Designing a minibinder against deoxycytidylate deaminase

The target is deoxycytidylate deaminase, with the sequence: MSEAPCRKRDDYLEWPEYFMAVAFLSAQRSKDPNSQVGACIVNAENKIVGIGYNGMPNGCSDDVLPWRRTAERKLDTKYPYVCHAELNAIMNKNSADVKGCTMYVALFPCNECAKLIIQAGIKEVIFISDKYHDSDETTAARLLFDMAGVAFRKFTPKCSKIVIDFDSINSRPSQKLQ

The starting binder is: QLLSPREQFEKMKEILKDLLENSDDEEIRSIAKDLIEQMRSIDPYEIEDVIEELKELMKKMFKKAGLEEEFEKYFGQ

Modelled complex:
């Protein structure tokens, strides 16, 4: 049987797990039926200064623009229109700039997002997956980051899941089962 | 031999590039150009999920142009 705690708990989310979880939660705002991606920008004081998810540009109706991945014409797919989470996180910043910040993102950035990240002055990118593809886009992104001095590192979560249970706030402890 | 979805994607691109550069048929070159442009816009992280959609799209485009026999010649094996 557990006793009432008298010390801080040991199982709190450390900063990297927390910020990556925020990026994943931001992805849940995405209306893309196939790929939901989020990004979280953090300053040196561990403050979140920008959050974004992939979606259509502001003022461009996502009920009108297409979400499909293939079509007879490129213009009938999502790709000409959709903004990546990295772009949106940078553009959504609530600080004067994001210079010197760290970006948390699930997927390693493509070359176009790498250019934005560099020009915004971000100094580190933390990602979970590059999915072992050797595309020219990813190769170019790595080269650009290396030349510009942007650090990038793969994040391995301590746990595979974080559960958010809204009912837990109203629940009272009852009989605990072994 | 079975190709992975990513290998299938790259082989498809190779065939389409050859058709664009070497085919005498303007309609085939037009279809190849459109497909190559579309394939370049596809998110690399979605390639494995989209390969079957691309195969179906390509077959439809050739069929609509009356080029089903050409489709089978280039992609049927």
């Amino acid at each position: 049987m557990s006793e009432a705690p008298c010390r801080k708990r040991d199982d709190y989310l450390e900063w990297p797990e927390y910020f990556m979880a925020v990026a994943f939660l931001s992805a849940q705002r995405s209306k893309d039926p196939n790929s939901q991606v989020g990004a979280c920008i953090v300053n040196a004081e561990n403050k979140i200064v920008g959050i974004g998810y992939n979606g259509m540009p502001n003022g461009c109706s996502d009920d009108v623009l297409p979400w499909r991945r293939t079509a007879e014409r490129k213009l009938d797919t999502k790709y000409p229109y959709v903004c990546h989470a990295e772009l949106n996180a940078i553009m959504n910043k609530n600080s004067a700039d994001v210079k010197g910040c760290t970006m948390y993102v699930a997927l390693f950035p493509c070359n176009e997002c790498a250019k934005l990240i560099i020009q915004a002055g971000i100094k580190e990118v933390i990602f979970i997956s590059d999915k072992y593809h050797d595309s020219d886009e990813t190769t170019a992104a790595r080269l650009l980051f290396d030349m510009a001095g942007v650090a990038f590192r793969k994040f391995t979560p301590k746990c595979s899941k974080i559960v958010i249970d809204f009912d837990s706030i109203n629940s009272r402890p009852s009989q605990k089962l072994q | 031999q079975l190709l992975s979805p990513r290998e299938q994607f790259e082989k498809m691109k190779e065939i389409l590039k050859d058709l664009l550069e070497n085919s005498d048929d303007e309609e085939i070159r037009s279809i190849a150009k459109d497909l190559i442009e579309q394939m370049r816009s596809i998110d690399p992280y979605e390639i494995e999920d989209v390969i079957e959609e691309l195969k179906e799209l390509m077959k439809k485009m050739f069929k609509k142009a009356g080029l089903e026999e050409e489709f089978e010649k280039y992609f049927g094996q």

All structures and outcomes described here are computed predictions, and none has been measured in an experiment.

The first design is Q38->N + P44->V. Q38, in the binder's second helix, hydrogen bonds to the backbone of target A71, while P44, in its third helix, only grazes target E137. The design scores above the starting binder and becomes the parent sequence, on which further mutations are made. The shorter N38 keeps the backbone bond, V44 rests against target Y132, and binder E46 gains a hydrogen bond to target S35. Valine's nonpolar side chain may suit the tyrosine ring, though either mutation could be responsible.

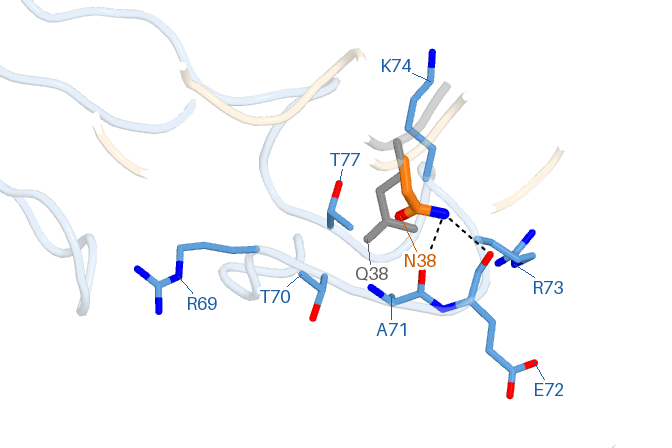
Q38->N near target T70, A71 and E72, with the old side chain in gray, the new one in orange and target residues in blue. The close-ups each come from a single predicted structure, whose polar contacts are dashed; the text follows the consensus of the predictions, so the two can differ.

Next comes N38->Q + L57->A. N38 bonds to the backbone of target A71, and L57, in the third helix, lies against target A71 and E72. The predicted effect is negative, so the parent sequence stays. Q38 keeps the bond and reaches target K74, but A57 makes only faint contact, and binder E53 loses its hydrogen bond to target T70. Alanine may be too small to cover this loop, although the change at 38 could also contribute.

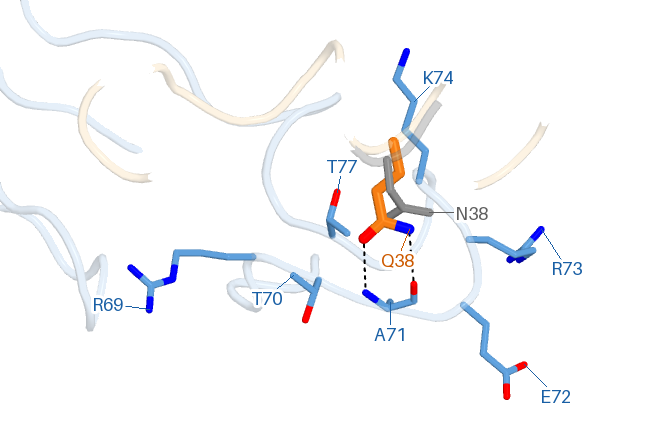
N38->Q beside target A71 and K74.

In S41->L + D43->P + I47->K, the binder's S41 ends the second helix against target K74 and Y79. D43, in the following loop, skims target Y79 and H84, and I47 in the third helix has no lasting contact. This combination is predicted to improve binding and becomes the parent sequence. L41 keeps serine's partners, P43 settles on Y79, and K47 stays clear of the target. Elsewhere, binder R6 forms a salt bridge with target D134, and N38 adds contacts with target T70 and the R69 backbone, while binder Y45 loses its bond to the backbone of target F108. More nonpolar surface around Y79 is a plausible benefit, and proline may also stiffen the binder's loop.

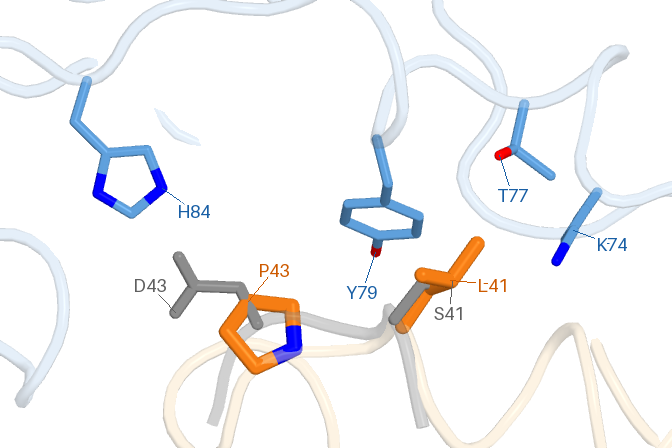
S41->L and D43->P near target K74, Y79 and H84.

E48->Y + M61->Y alters two third-helix positions. E48 forms a salt bridge with target K131 and leans on target Y132, while M61 rests on target E72. The design scores far below the parent sequence and is dropped. Y61 adds a hydrogen bond to E72, but Y48 loses the salt bridge and hardly reaches Y132. Binder N38 also loses its bond to target A71. The new contacts, including a salt bridge from binder E37 to target K74, probably cannot offset these losses.

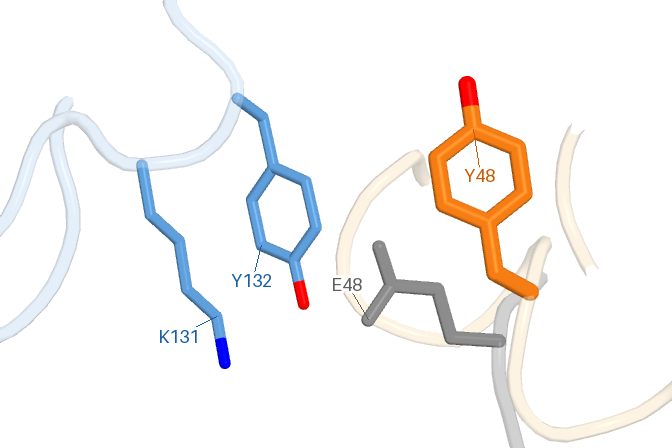
E48->Y beside target K131 and Y132.

The next design is E46->I + E53->W + M61->R. Binder E46 hydrogen bonds to target S35 and Y79, lies against R69 and pairs with K78, despite the like charge of target D32 nearby. Binder E53 pairs with target R69 and hydrogen bonds to T70, and M61 contacts target E72. The predicted effect is strongly negative, and the parent sequence is retained. No reliable bound arrangement emerges, so there are no new contacts to inspect. Removing two glutamates that face positive target residues is a likely cause.

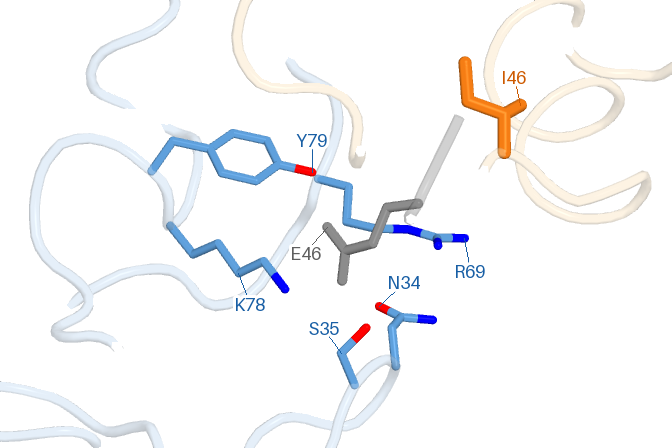
E46->I near target S35, R69, K78 and Y79, with the variant laid onto the earlier design's pose.

N38->Q + V44->P restores two starting residues. N38 now bonds to the backbone of target R69 and A71 and touches T70, while V44 lies on target Y132 and S135. The reversal is predicted to impair binding greatly and is not kept. Q38 holds only the A71 bond, whereas P44 retains valine's partners and adds target E137. Asparagine's shorter reach may fit the target loop better, but proline could also alter the start of the third helix. Once again the pair cannot be separated.

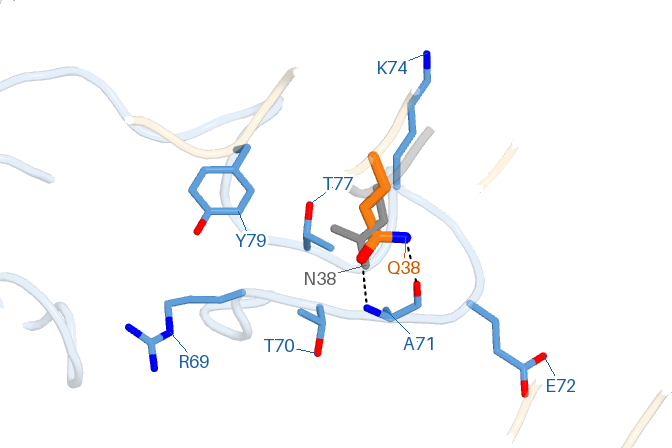
N38->Q near target R69, T70 and A71.

With E48->K + E53->A, the mutations fall on the binder glutamates that pair with target K131 and R69, respectively. The design scores far below the parent sequence, which stands. The binder can no longer be placed with confidence. Lysine would put a positive charge beside K131, and alanine can neither pair with R69 nor bond through its side chain to target T70, so both changes plausibly hurt.

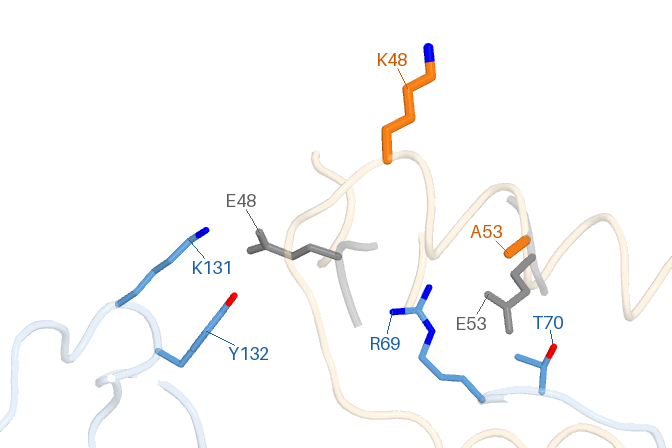
E48->K and E53->A near target K131, Y132, R69 and T70, superimposed on the earlier design's pose.

I42->V + L57->A shortens two nonpolar side chains. I42, in the binder's loop, rests on target Y79, and L57 spans target T70, A71 and E72. The predicted effect is large and negative, and neither mutation is kept. V42 still reaches Y79, but A57 merely brushes T70, and binder E46 comes away from target R69. Both designs containing A57 lose ground, which suggests that leucine's bulk matters, though neither tests it alone.

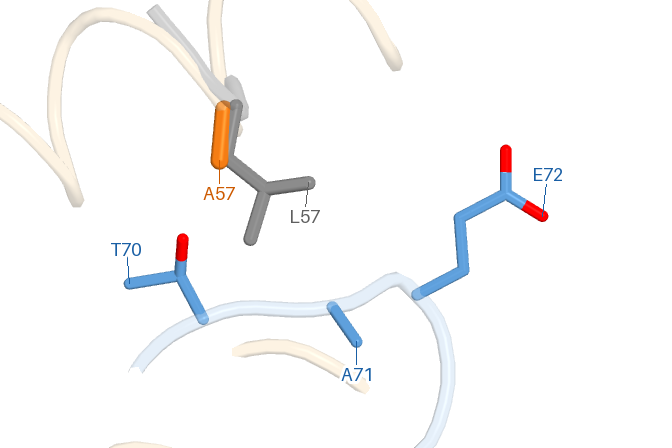
L57->A opposite target T70, A71 and E72.

L54->I + K64->R makes two conservative changes in the third helix, where L54 lies against target T70 and K64 forms a salt bridge with target E72. This design scores below the parent sequence and is set aside. Both new residues keep those partners. However, binder E48 loses its salt bridge to target K131, and the backbone of binder D49 loses a hydrogen bond to target R69. Small differences in shape may shift the helix enough to disturb distant contacts.

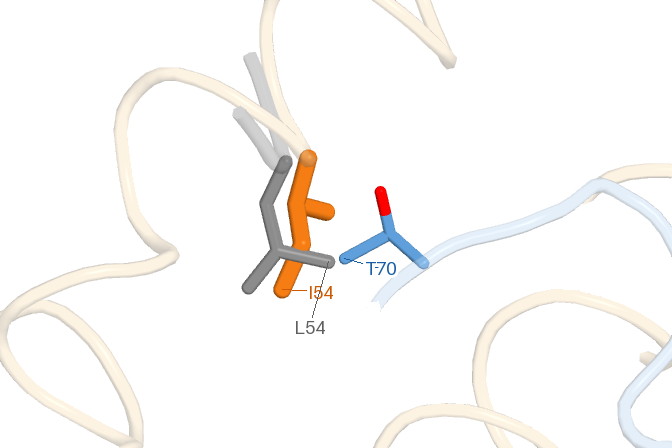
L54->I beside target T70.

In V50->E + M61->R, two nonpolar residues of the third helix become charged. V50 rests on target R69, and M61 on target E72. The pair is predicted to impair binding severely, leaving the parent sequence in place. Although each new charge is opposite to that of its target neighbor, no dependable complex is predicted. These positions may need nonpolar contact more than charge, and E50 could crowd the binder's nearby acidic residues.

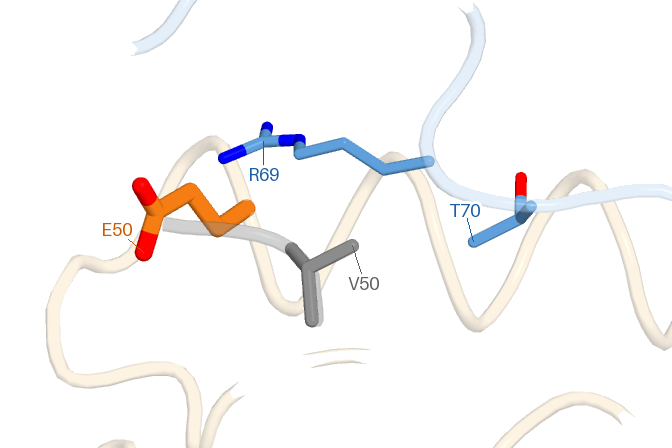
V50->E near target R69 and T70, with the variant overlaid on the earlier design's pose.

E37->K + E53->Y follows. E37, in the second helix, lies just within reach of target K74, while E53 engages target R69 and T70. The design scores far below the parent sequence and is discarded. Its placement on the target is uncertain. Tryptophan, alanine and tyrosine at 53 have now all accompanied this result, which points to a need for glutamate's charge. Each came with other mutations, however, and here K37 might also repel K74.

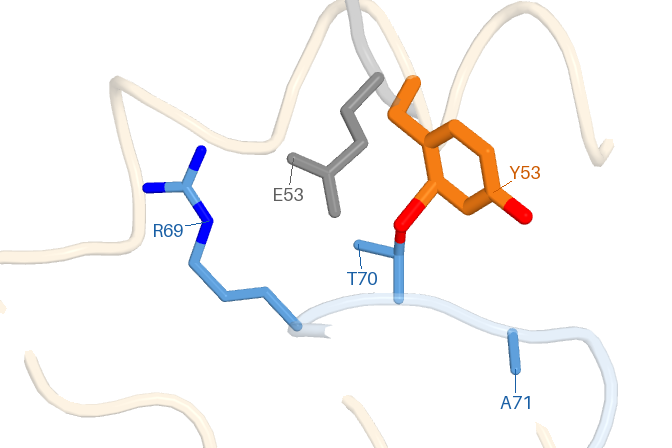
E53->Y near target R69, T70 and A71.

The next combination is R6->F + E46->P + K47->D. R6, in the first helix, pairs with target D134, E46 engages target S35, R69, K78 and Y79, and K47 has no stable partner. The predicted effect is sharply negative, so the parent sequence is unchanged. The prediction offers no trustworthy binding position. Phenylalanine and proline cannot form the salt bridges of the residues they replace, and proline may also distort the third helix.

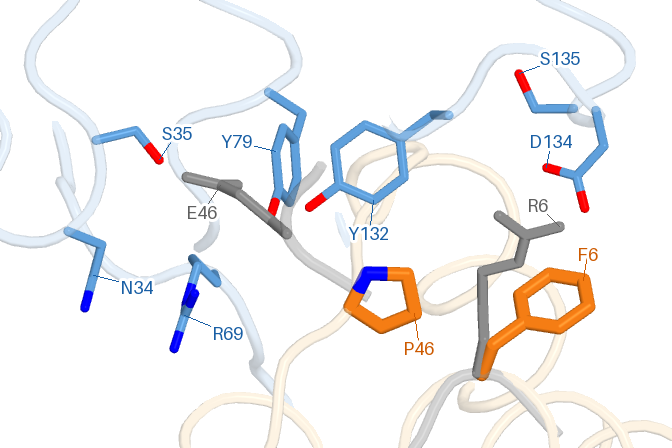
E46->P and R6->F near target S35, R69, Y79 and D134, placed on the earlier design's pose.

K47->N + L54->Y changes a binder residue with no consistent target contact and one that lies on target T70. It scores far below the parent sequence and is not carried forward. N47 remains out of contact and Y54 still meets T70, but binder N38 loses its bond to the target R69 backbone and E48 loses its salt bridge to target K131. The larger ring may push the binder out of its earlier fit.

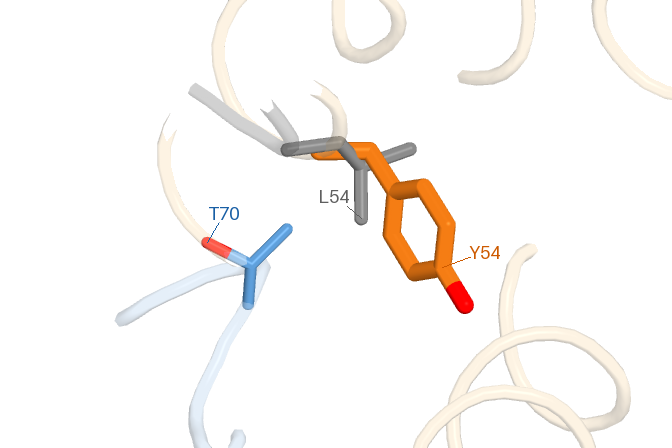
L54->Y beside target T70.

In D34->N + I51->V, the second helix's D34 only grazes target E72, and the third helix's I51 makes no sustained target contact. The predicted effect is positive, and this becomes the parent sequence. Both new residues remain as peripheral as the old ones, while binder L41 gains contact with target P80 and N38 loses contact with target T70. These shifts do not clearly explain the gain. Removing a negative charge near E72 may ease repulsion, or V51 may adjust the binder's internal packing.

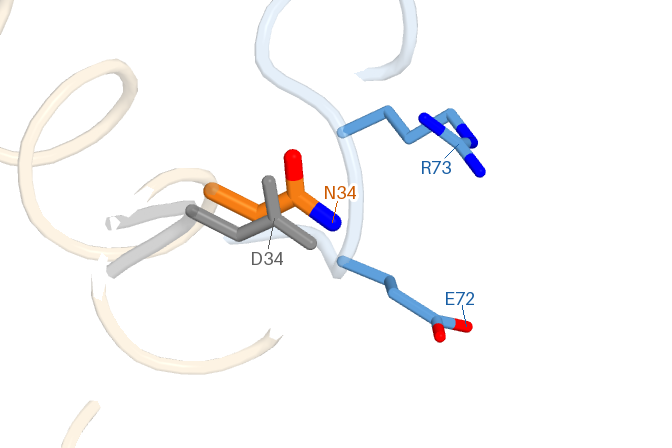
D34->N near target E72 and R73.

N34->Y + D49->Y + K64->R involves two binder residues in light contact, N34 with target E72 and D49 with target R69, along with K64, which pairs with E72. The design is predicted to impair binding substantially, and the parent sequence is kept. No convincing bound structure is obtained. Two bulky rings may crowd the edge of the interface, and Y49 removes a negative charge near R69, but the cause remains unresolved.

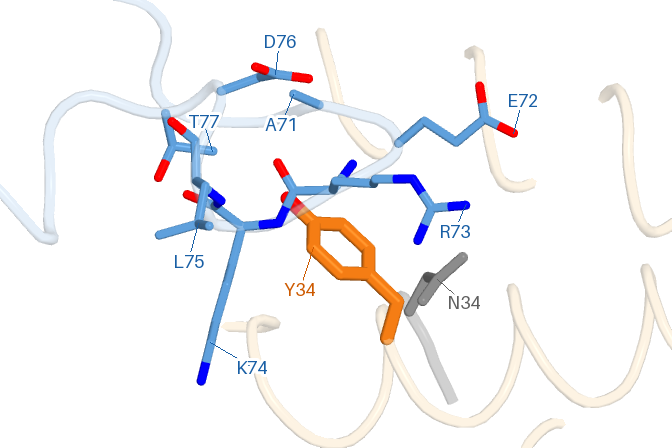
N34->Y near target E72, R73 and K74, with the variant laid onto the earlier design's pose.

The best design overall carries D34->N + Q38->N + S41->L + D43->P + P44->V + I47->K + I51->V. It scores far above the starting binder, and its interface is predicted with confidence. Its sequence is: QLLSPREQFEKMKEILKDLLENSDDEEIRSIAKNLIENMRLIPVYEKEDVVEELKELMKKMFKKAGLEEEFEKYFGQ

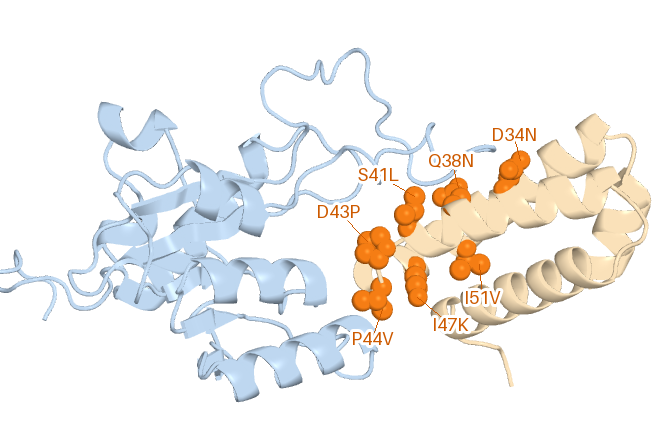
The final complex, with the target in pale blue, the binder in pale orange and the side chains that differ from the start as orange spheres.

Against this site, made mostly of target loops, the predictions favor well-placed charges alongside closely fitting nonpolar side chains. Binder glutamates at 46, 48 and 53 meet target K78, K131 and R69, respectively, and every design that replaces one scores far lower. Positive residues at binder positions 6 and 64 pair with target D134 and E72. Asparagine at 38 supplies a short amide for the backbone of target R69 and A71.

For nonpolar contact, the predictions favor binder L41, I42 and P43 around target Y79, with V44 and Y45 against target Y132. Binder V50, L54, L57 and M61 follow the target loop from R69 to E72. They disfavor removing the key glutamates, shrinking 57 to alanine, reshaping or enlarging 54, placing charges at 50 and 61, and adding tyrosines at 34 and 49. Because every design combines mutations, these preferences are inferences, best supported where several designs agree.